Mutating an antibody Fv against a HigA family antidote protein

The target is a HigA family addiction module antidote protein from Mycobacteriales: MADFAPTHPGEILMTEFLEPMGITQYRIAKAIDVPARRINEIVHGKRAITADTALRLSRALGLTDMFFVNMQAHYDAEIAREKLATELGAIERIA

The starting design is an antibody Fv: VH: QITLKESGPTLVKPTQTLTLTCTFSGFSLSTDEFGASWIRQPPGKALEWLASITYSDRKYNNPSLKSRLTVTKDTSKNQVVLTMTNMDPVDTATYYCARPGFLTEDGKMRAVWGQGTLVTVSS VL: DIQMTQSPSSLSTSVGDRVTITCRASQGIDALLAWYQQKPGKAPKLLIYAASRLASGVASRFSGSGSGTDFTFTISSLQPEDVATYFCQQRSSGPRTFGQGTKLEIK

A model of the two together, with the target as the first chain:
């Protein structure tokens, strides 16, 4: 049974890309033309990765354009699923 | 030179608690936000991930060992500490700490593993 | 928990040969897979991260590919110093599980 909270896409950005590539938060922020504070808030889980920022990050890191877009959507769905477990369980299929 | 070094007891009796400290040195010691992982390897066997703590203090424990493991970080000492309770002879292994990168003087981050410490659990 | 199935468990081949090792995840892990080399008596060394990206200082004969559940590690031309055990590791979720390892030997 999985006992972990969903992993924020900002953590994946930091641990799987920036850290092993030796790219600082300042350097990636400058490369994609966003404020460094935005990157800092993202990697600390305080800010969602918007589609705008996701496309910029994916392009700069040589990933498919949808990489962070999809990751953020999946994260948001997992957070919502945990919050809405009772409400979702009460919904009956109509199609 | 950038290094990670595991320290702690090399011989532990069954049921005792093991405490291992990973200390790193080099110019990246001044970084407040760092993560590390603990991995073990029984003699002649595969690597087993134990626990991780991230740059933001988020913690992950191997579910098969979950209640036995605690990982903490002391940024002022550049240390990560693993505590593992109720040791058993099957836990005899080399214990490694690892980090995905250290900032070097040339401005590059490099992944680093410690040399490992063999911990033997026997009477 | 994401299980990693690595194959083959051992491999014996000749200097200059192409070596292929595979790793299969029990569920999708995107491209969040690492490959490590471990020589006897030594700590593991990171070779490949994010499935296909070469770690700093790693020889170009090493490469990785794949996404989703199926991943491949390749040594384009085996060298004597490549004798080691190779491990994959998924890094998609908190349990960062390793494959069982592949021992690589020279005939």
């Amino acid at each position: 049974m999985a006992d972990f909270a969903p992993t924020h896409p900002g953590e994946i950005l930091m641990t799987e890309f920036l850290e092993p590539m030796g790219i600082t938060q300042y350097r990636i922020a400058k490369a994609i033309d966003v404020p460094a504070r935005r990157i800092n808030e993202i990697v600390h889980g305080k800010r969602a990765i918007t589609a705008d920022t996701a496309l910029r990050l994916s392009r700069a890191l040589g990933l498919t354009d949808m990489f962070f877009v999809n990751m953020q959507a999946h994260y948001d769905a997992e957070i919502a699923r945990e919050k809405l477990a009772t409400e979702l369980g009460a919904i009956e299929r109509i199609a | 030179q950038i290094t990670l070094k595991e320290s702690g007891p090399t011989l532990v009796k069954p049921t005792q608690t093991l405490t291992l400290t990973c200390t790193f040195s080099g110019f990246s010691l001044s970084t407040d936000e760092f993560g590390a992982s603990w991995i073990r390897q029984p003699p002649g066997k595969a690597l087993e991930w134990l626990a991780s703590i991230t740059y933001s203090d988020r913690k992950y424990n191997n579910p098969s060992l979950k209640s036995r493991l605690t990982v903490t970080k002391d940024t002022s000492k550049n240390q990560v500490v693993l505590t593992m309770t109720n040791m058993d002879p099957v836990d005899t292994a080399t214990y490694y700490c690892a980090r995905p990168g250290f900032l070097t003087e040339d401005g590059k981050m490099r992944a680093v593993w410690g040399q490992g410490t063999l911990v033997t659990v026997s009477s | 928990d994401i299980q990693m199935t690595q194959s083959p468990s051992s491999l014996s081949t000749s200097v200059g040969d192409r070596v292929t090792i595979t790793c299969r995840a029990s569920q999708g892990i995107d491209a969040l897979l690492a490959w490590y080399q471990q020589k006897p008596g030594k700590a593991p060394k990171l070779l490949i991260y994010a499935a296909s990206r070469l770690a700093s200082g790693v020889a170009s004969r090493f490469s990785g590919s794949g996404s989703g559940t199926d991943f491949t590690f390749t040594i384009s031309s085996l060298q004597p110093e490549d004798v080691a055990t190779y491990f994959c590791q998924q890094r998609s979720s908190g349990p960062r599980t390793f494959g069982q390892g592949t021992k690589l030997e020279i005939k």

The site is largely helical, covering much of target G10 to M21 along with V43, H44, L61 and F67. Target loops add D3 to T7, G22, G62 and L63. At the start, heavy CDR2 lies against target E11 and its neighbors, heavy CDR3 reaches target E19 and G22, and the light chain covers target E16, F17, P20 and M21. Binder residues are marked heavy or light, and numbering is sequential along each chain. Every complex described here is a model, and every binding outcome is a prediction from those models rather than a measurement. Each step is made on the working design, the best so far, and compared with it.

Step 1 is light G94S, and computed binding stays about level. The serine, in CDR3, rests against target F4, which the glycine only grazed, but neighboring light P95 gives up its own contact with that ring. One contact seems to replace another, and the mutation is not kept.

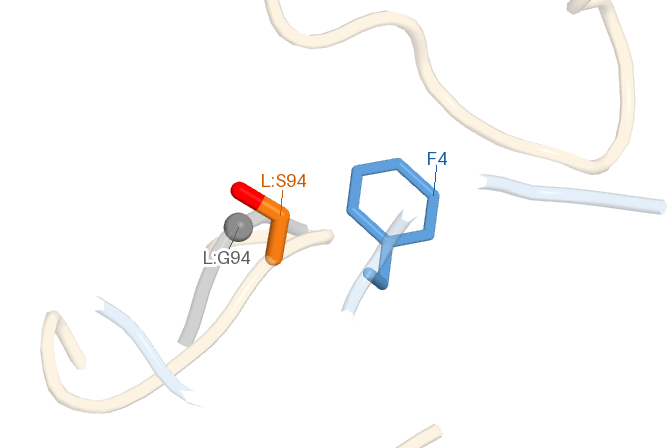
Light G94S beside target F4, with the old side chain in gray, the new one in orange and the target in blue. The close-ups each come from a single predicted structure, whose polar contacts are dashed; the discussion ignores those that don't recur across predictions.

With light R96S in step 2, the design is predicted to bind more weakly. This CDR3 arginine just reaches target E11, T15 and E16, whereas serine makes no lasting contact. A hydrogen bond from heavy R58 to the backbone of target A5 also goes. A positive charge near two glutamates probably helps even without close packing, and the arginine stays.

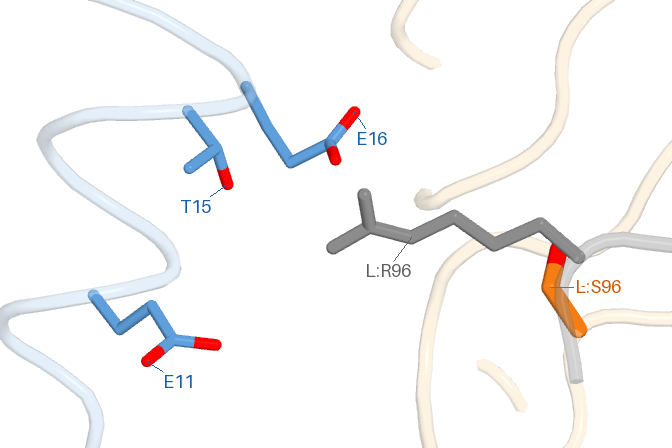
Light R96S with target E11, T15 and E16.

Step 3 makes heavy Y55Q, and computed binding goes down. The CDR2 tyrosine lies against target E11, M14, T15 and V43 and hydrogen-bonds to the V43 backbone. Glutamine only brushes target E19, and the binder shifts, gaining contacts with target P20, M21 and F67 while losing others at A5, E16 and G22. The broad ring appears to help seat the Fv, so tyrosine remains.

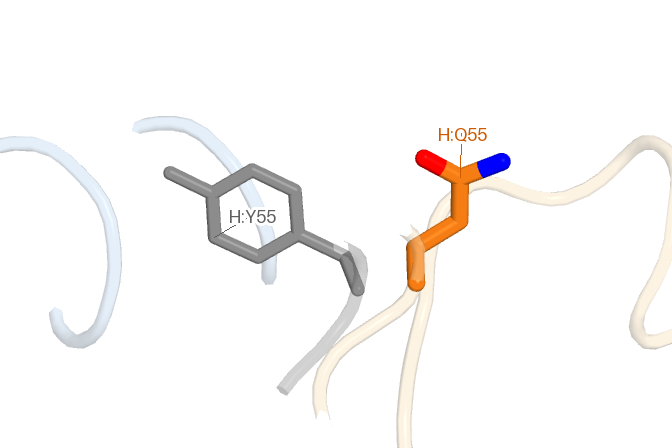
Heavy Y55Q, with the old binder overlaid on the new pose and no target residue near enough to draw.

Heavy T54S, in step 4, leaves predicted binding much the same. Threonine and serine at this CDR2 position both sit at the fringe of target E11, so the methyl group seems to matter little. Heavy R58 loses its bond to target A5 and heavy M109 leaves target G22, without an evident cost. The working design is unchanged.

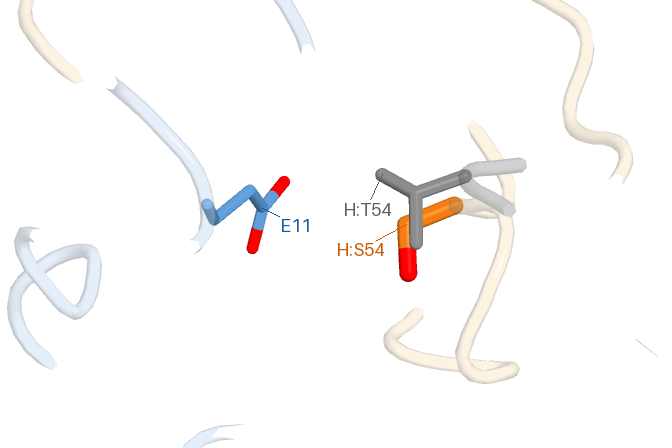
Heavy T54S next to target E11.

In step 5, light R96T lowers computed binding. Threonine loses the arginine's glancing contacts with target E11, T15 and E16, and nothing else in the interface changes. Serine and threonine are both short and neutral, and their shared result suggests that this acidic patch favors the reach and charge of arginine. The mutation is dropped.

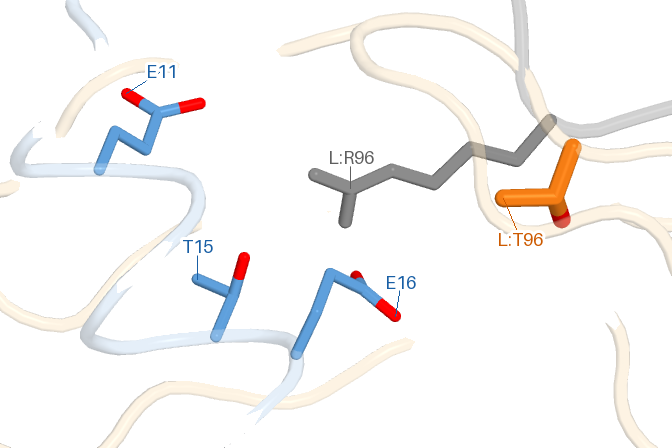
Light R96T with target E11, T15 and E16.

Step 6 tries light D30L, with no real change in computed binding. The CDR1 aspartate skims target F67 and M71, while leucine settles against M71. The bond from heavy R58 to target A5 is again lost. Leucine suits a methionine neighbor chemically, but this contact at the rim brings no net benefit and is not carried forward.

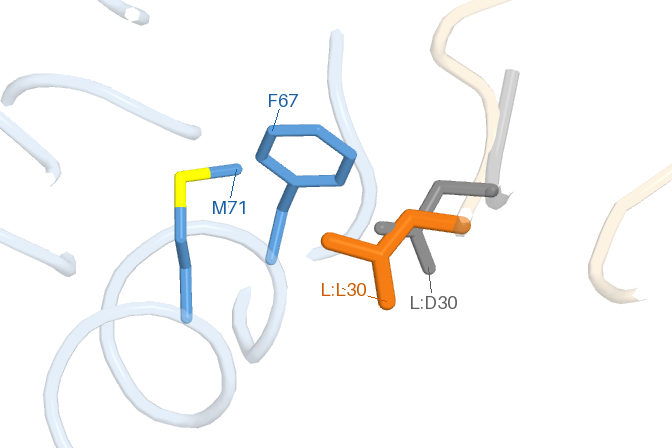
Light D30L near target F67 and M71.

Predicted binding also holds steady with heavy M109D in step 7. The CDR3 methionine lies on target G22, the aspartate finds no stable partner, and heavy R58 lets go of target A5. That such a different side chain is tolerated suggests the methionine contact is worth little. The starting sequence is still the working design.

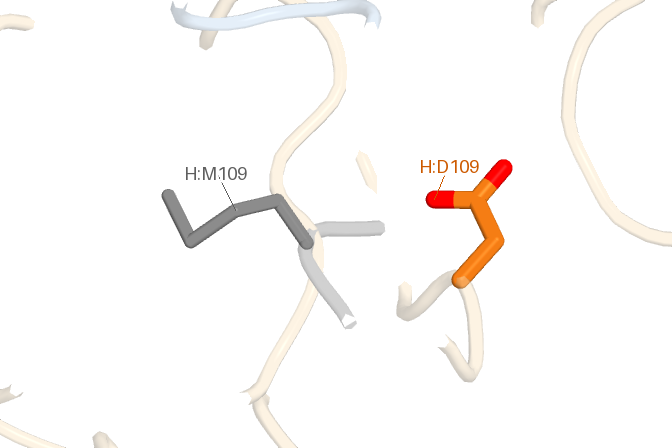
Heavy M109D, with the old binder superposed on the new pose and no target residue within drawing range.

Step 8 introduces light Y49F, and the design is predicted to bind more tightly. This framework residue lies against target P20 and M21 with or without its hydroxyl. The only contact that changes is the heavy R58 bond to target A5, which is lost, so the contacts do not explain the gain. Possibly a plain phenyl ring is easier to bury against proline and methionine, since it has no polar group to strip of water. Light F49 joins the working design.

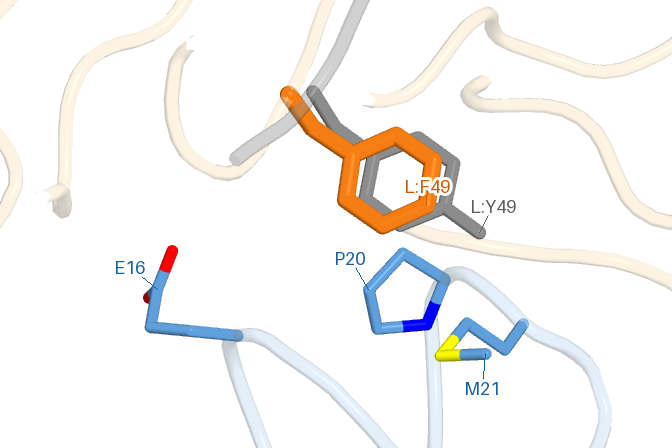
Light Y49F with target E16, P20 and M21.

Step 9 combines heavy T104P, light A31I and light R53F, and computed binding goes up. In light CDR2, R53 had hydrogen-bonded to the backbone of target L61, and phenylalanine instead lies against target M21 and L63. In light CDR1, A31 hardly reached target F67, while isoleucine meets both F17 and F67. In heavy CDR3, P104 grazes target G22, where threonine had no regular contact.

The light chain mutations put nonpolar side chains on a nonpolar patch, a plausible source of the gain, though this step cannot divide the credit among the three. All are carried forward.

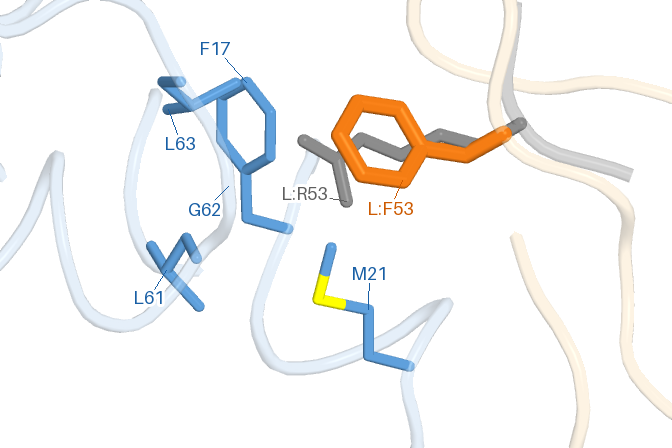
Light R53F among target F17, M21, L61, G62 and L63.

Computed binding goes down with heavy Y55N in step 10. Asparagine only brushes target H44, giving up the tyrosine's packing on target E11, M14, T15 and V43 and its backbone hydrogen bond. The other contacts hold, which points to the loss at this position as the cause. Like glutamine, asparagine probably lacks the surface to stand in for the ring, and it is set aside.

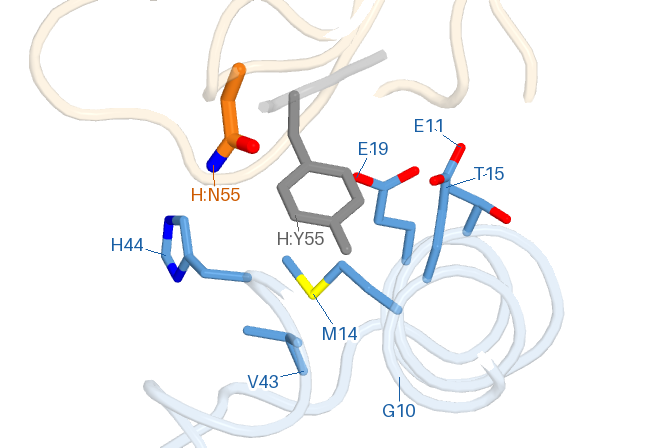
Heavy Y55N with target residues including E11, M14, T15, V43 and H44.

Step 11 makes heavy E33S, Y55W and Y60L together, and the result is predicted to bind more weakly. In CDR1, serine loses the hydrogen bond from heavy E33 to target H44. Tryptophan covers target M14, V43 and H44, but lacks the tyrosine's contacts with E11 and T15 and its bond to the V43 backbone. Further along CDR2, heavy Y60 had touched target F4 and E11 and hydrogen-bonded to E11, none of which leucine does. Each mutation removes a hydrogen bond, so any could contribute, and none is kept.

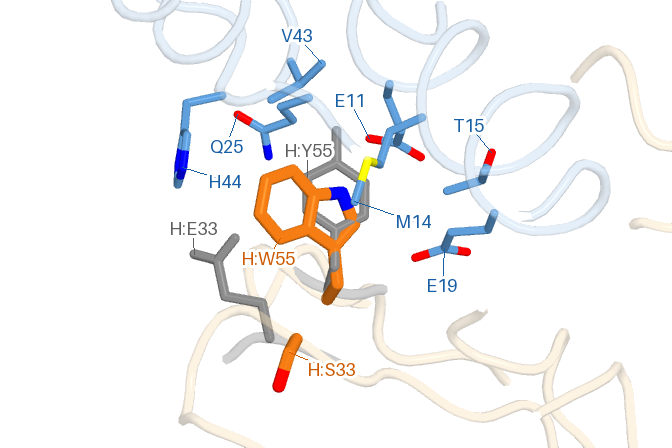
Heavy Y55W and E33S with target residues including E11, M14, T15, V43 and H44.

Light P95A, in step 12, raises computed binding. The CDR3 proline rested on target F4, which alanine scarcely reaches. Elsewhere heavy P63 gains a contact with target D3, light D1 comes close to the like charge of that same aspartate, and light L32 loses target F17. These mixed changes do not account for the result, though replacing a rigid proline may let the loop settle differently. The working design takes light A95.

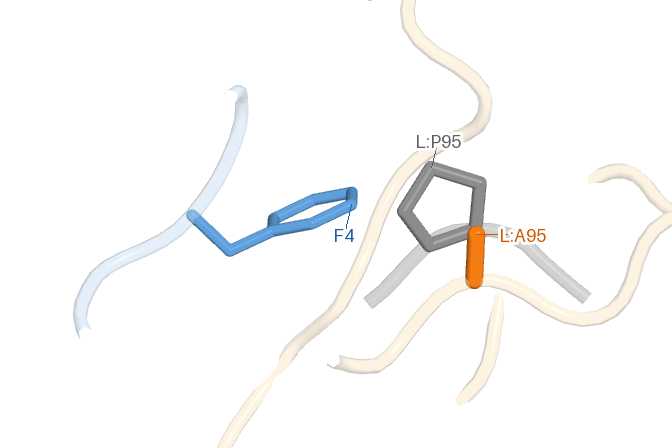
Light P95A beside target F4.

Step 13 is light R91F, and the design is predicted to bind far more weakly. The CDR3 arginine both lies against target E16 and forms a salt bridge with it. Phenylalanine keeps the contact but cannot pair with the charge, and covering a carboxylate with a nonpolar ring is likely to be costly. The losses spread: heavy E33 parts from target H44, heavy P100 from target E19, and light L32 from target E16. Arginine is retained.

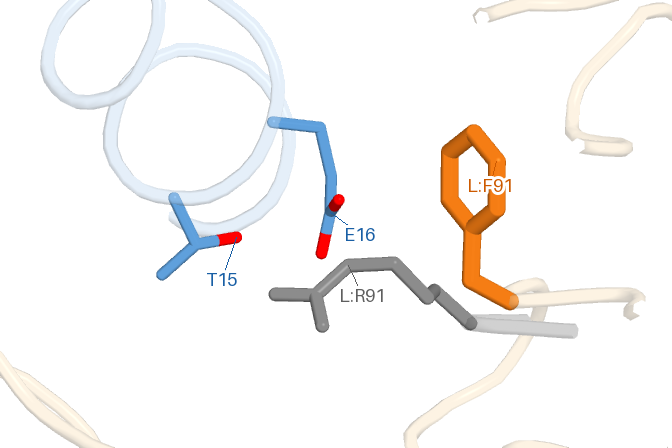
Light R91F with target T15 and E16.

In step 14, heavy R58T makes little difference to computed binding. In the working design this CDR2 arginine hydrogen-bonds to the backbone of target A5 and P6 and rests on A5, while threonine merely skims target E11. Those bonds appear dispensable, perhaps because water serves the loop backbone about as well. This fits the A5 bond having vanished in earlier steps whatever their outcome. The mutation is not adopted.

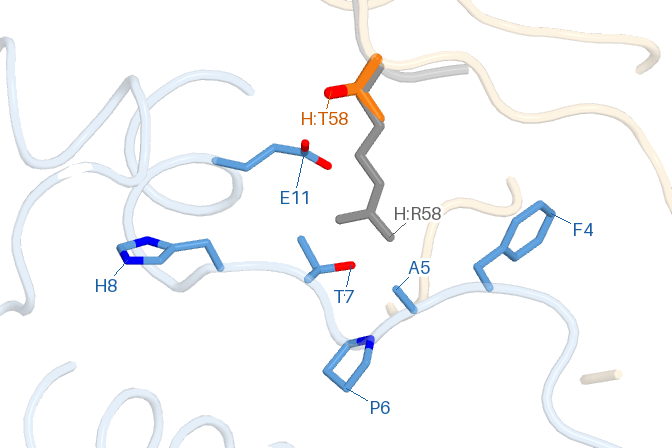
Heavy R58T alongside target F4 to H8 and E11.

Step 15 tries heavy R58K, and predicted binding is again about the same. Lysine exchanges the arginine's bonds to target A5 and P6 for a salt bridge with target E11. A new ion pair need not help, since its attraction can be offset by the cost of dehydrating both charges. With arginine, threonine and lysine faring alike, the working design stays as it is.

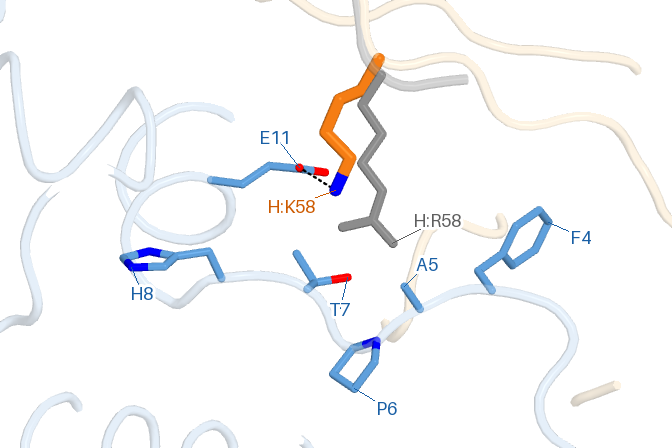
Heavy R58K alongside target F4 to H8 and E11.

Heavy Y55K, P100R and L103Q come together in step 16, and computed binding goes down sharply. Lysine gives up the tyrosine's packing and hydrogen bond for a faint touch on target H44. In CDR3, arginine trades the proline's contact with target E19 for a salt bridge to E16, and glutamine loses the leucine's contact with target G22. Heavy Y60 also comes off target E11, while light L32 and A95 pick up target F17 and F4, respectively, and light D1 no longer crowds the charge of target D3.

The earlier single mutations make the loss of heavy Y55 a likely contributor, but the share of the other two is unknown. All three are discarded.

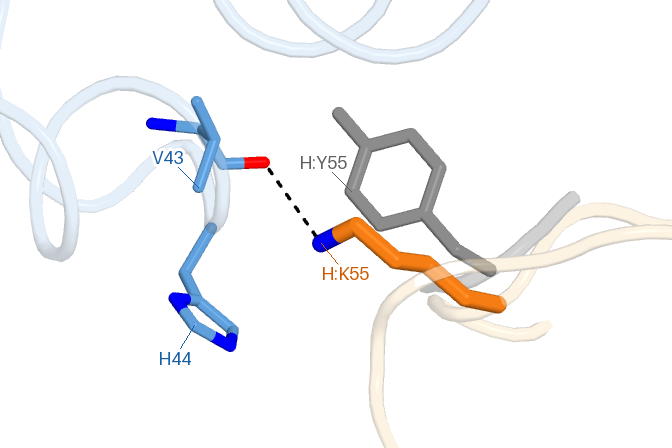
Heavy Y55K near target V43 and H44, with the old binder overlaid on the new pose.

Step 17 makes the reversion light I31A, and computed binding is essentially unchanged. Alanine loses the isoleucine's packing against target F17 and F67. Because this isolates one mutation from step 9, it suggests that the gain there owes more to light R53F, heavy T104P or both. The working design keeps isoleucine.

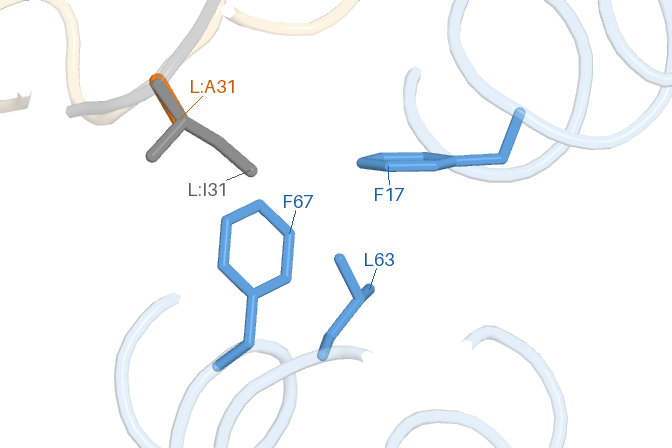
Light I31A with target F17, L63 and F67.

With heavy F102S in step 18, predicted binding stays about where it was. The CDR3 phenylalanine has no persistent contact with the target, and serine only just reaches target E19. The ring seems to play little part in the interface, and the mutation is not taken up.

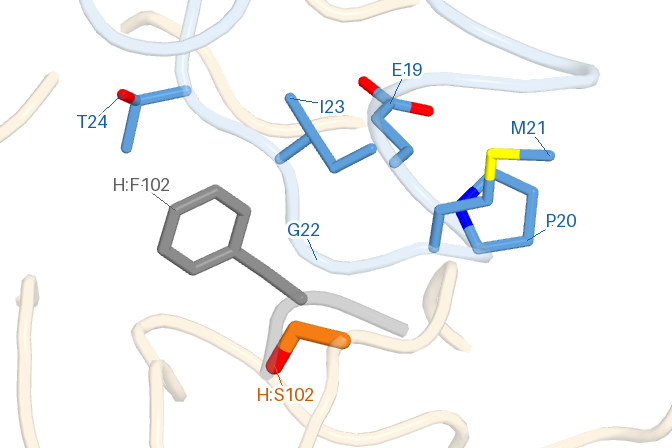
Heavy F102S near target E19 to T24.

The best design overall is the one reached in step 12, which is predicted to bind far more tightly than the start. It carries heavy T104P and light A31I, Y49F, R53F and P95A.

Its sequence is: VH: QITLKESGPTLVKPTQTLTLTCTFSGFSLSTDEFGASWIRQPPGKALEWLASITYSDRKYNNPSLKSRLTVTKDTSKNQVVLTMTNMDPVDTATYYCARPGFLPEDGKMRAVWGQGTLVTVSS VL: DIQMTQSPSSLSTSVGDRVTITCRASQGIDILLAWYQQKPGKAPKLLIFAASFLASGVASRFSGSGSGTDFTFTISSLQPEDVATYFCQQRSSGARTFGQGTKLEIK

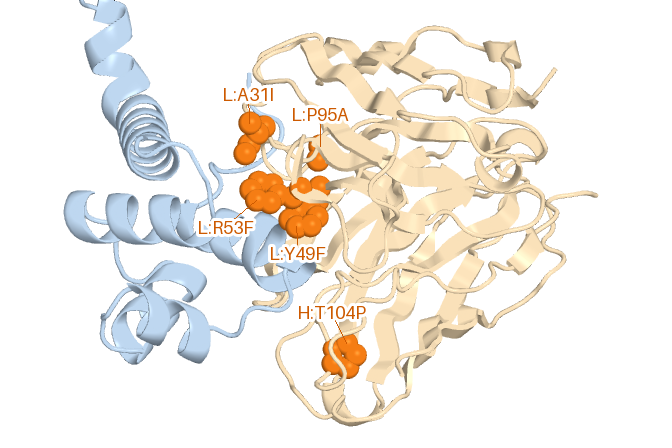
The whole final complex, with the target in pale blue, the binder in pale orange and the side chains that differ from the start as orange spheres.

Against this target, the predictions favor positive charge at target E16. Light R91 and R96 both form salt bridges with it in the final model, and the neutral replacements tried all lower computed binding, most severely at light 91. They also favor tyrosine at heavy 55, where it spans target E11, M14, T15 and V43 and bonds to the V43 backbone. Heavy E33 and Y60, which hydrogen-bond to target H44 and E11, are reasonable to keep, though neither was mutated alone.

Over target P20, M21 and L63, the models prefer nonpolar rings. Phenylalanine at light 49 is supported by a single mutation, while phenylalanine at light 53 is supported only in company with proline at heavy 104. Alanine is favored over proline at light 95, for reasons the contacts leave open. Heavy 54, 58, 102 and 109 and light 30, 31 and 94 tolerate the substitutions tried. What the predictions argue against is removing either arginine facing target E16 or exchanging heavy Y55 for a nonaromatic polar side chain, even when new contacts appear elsewhere.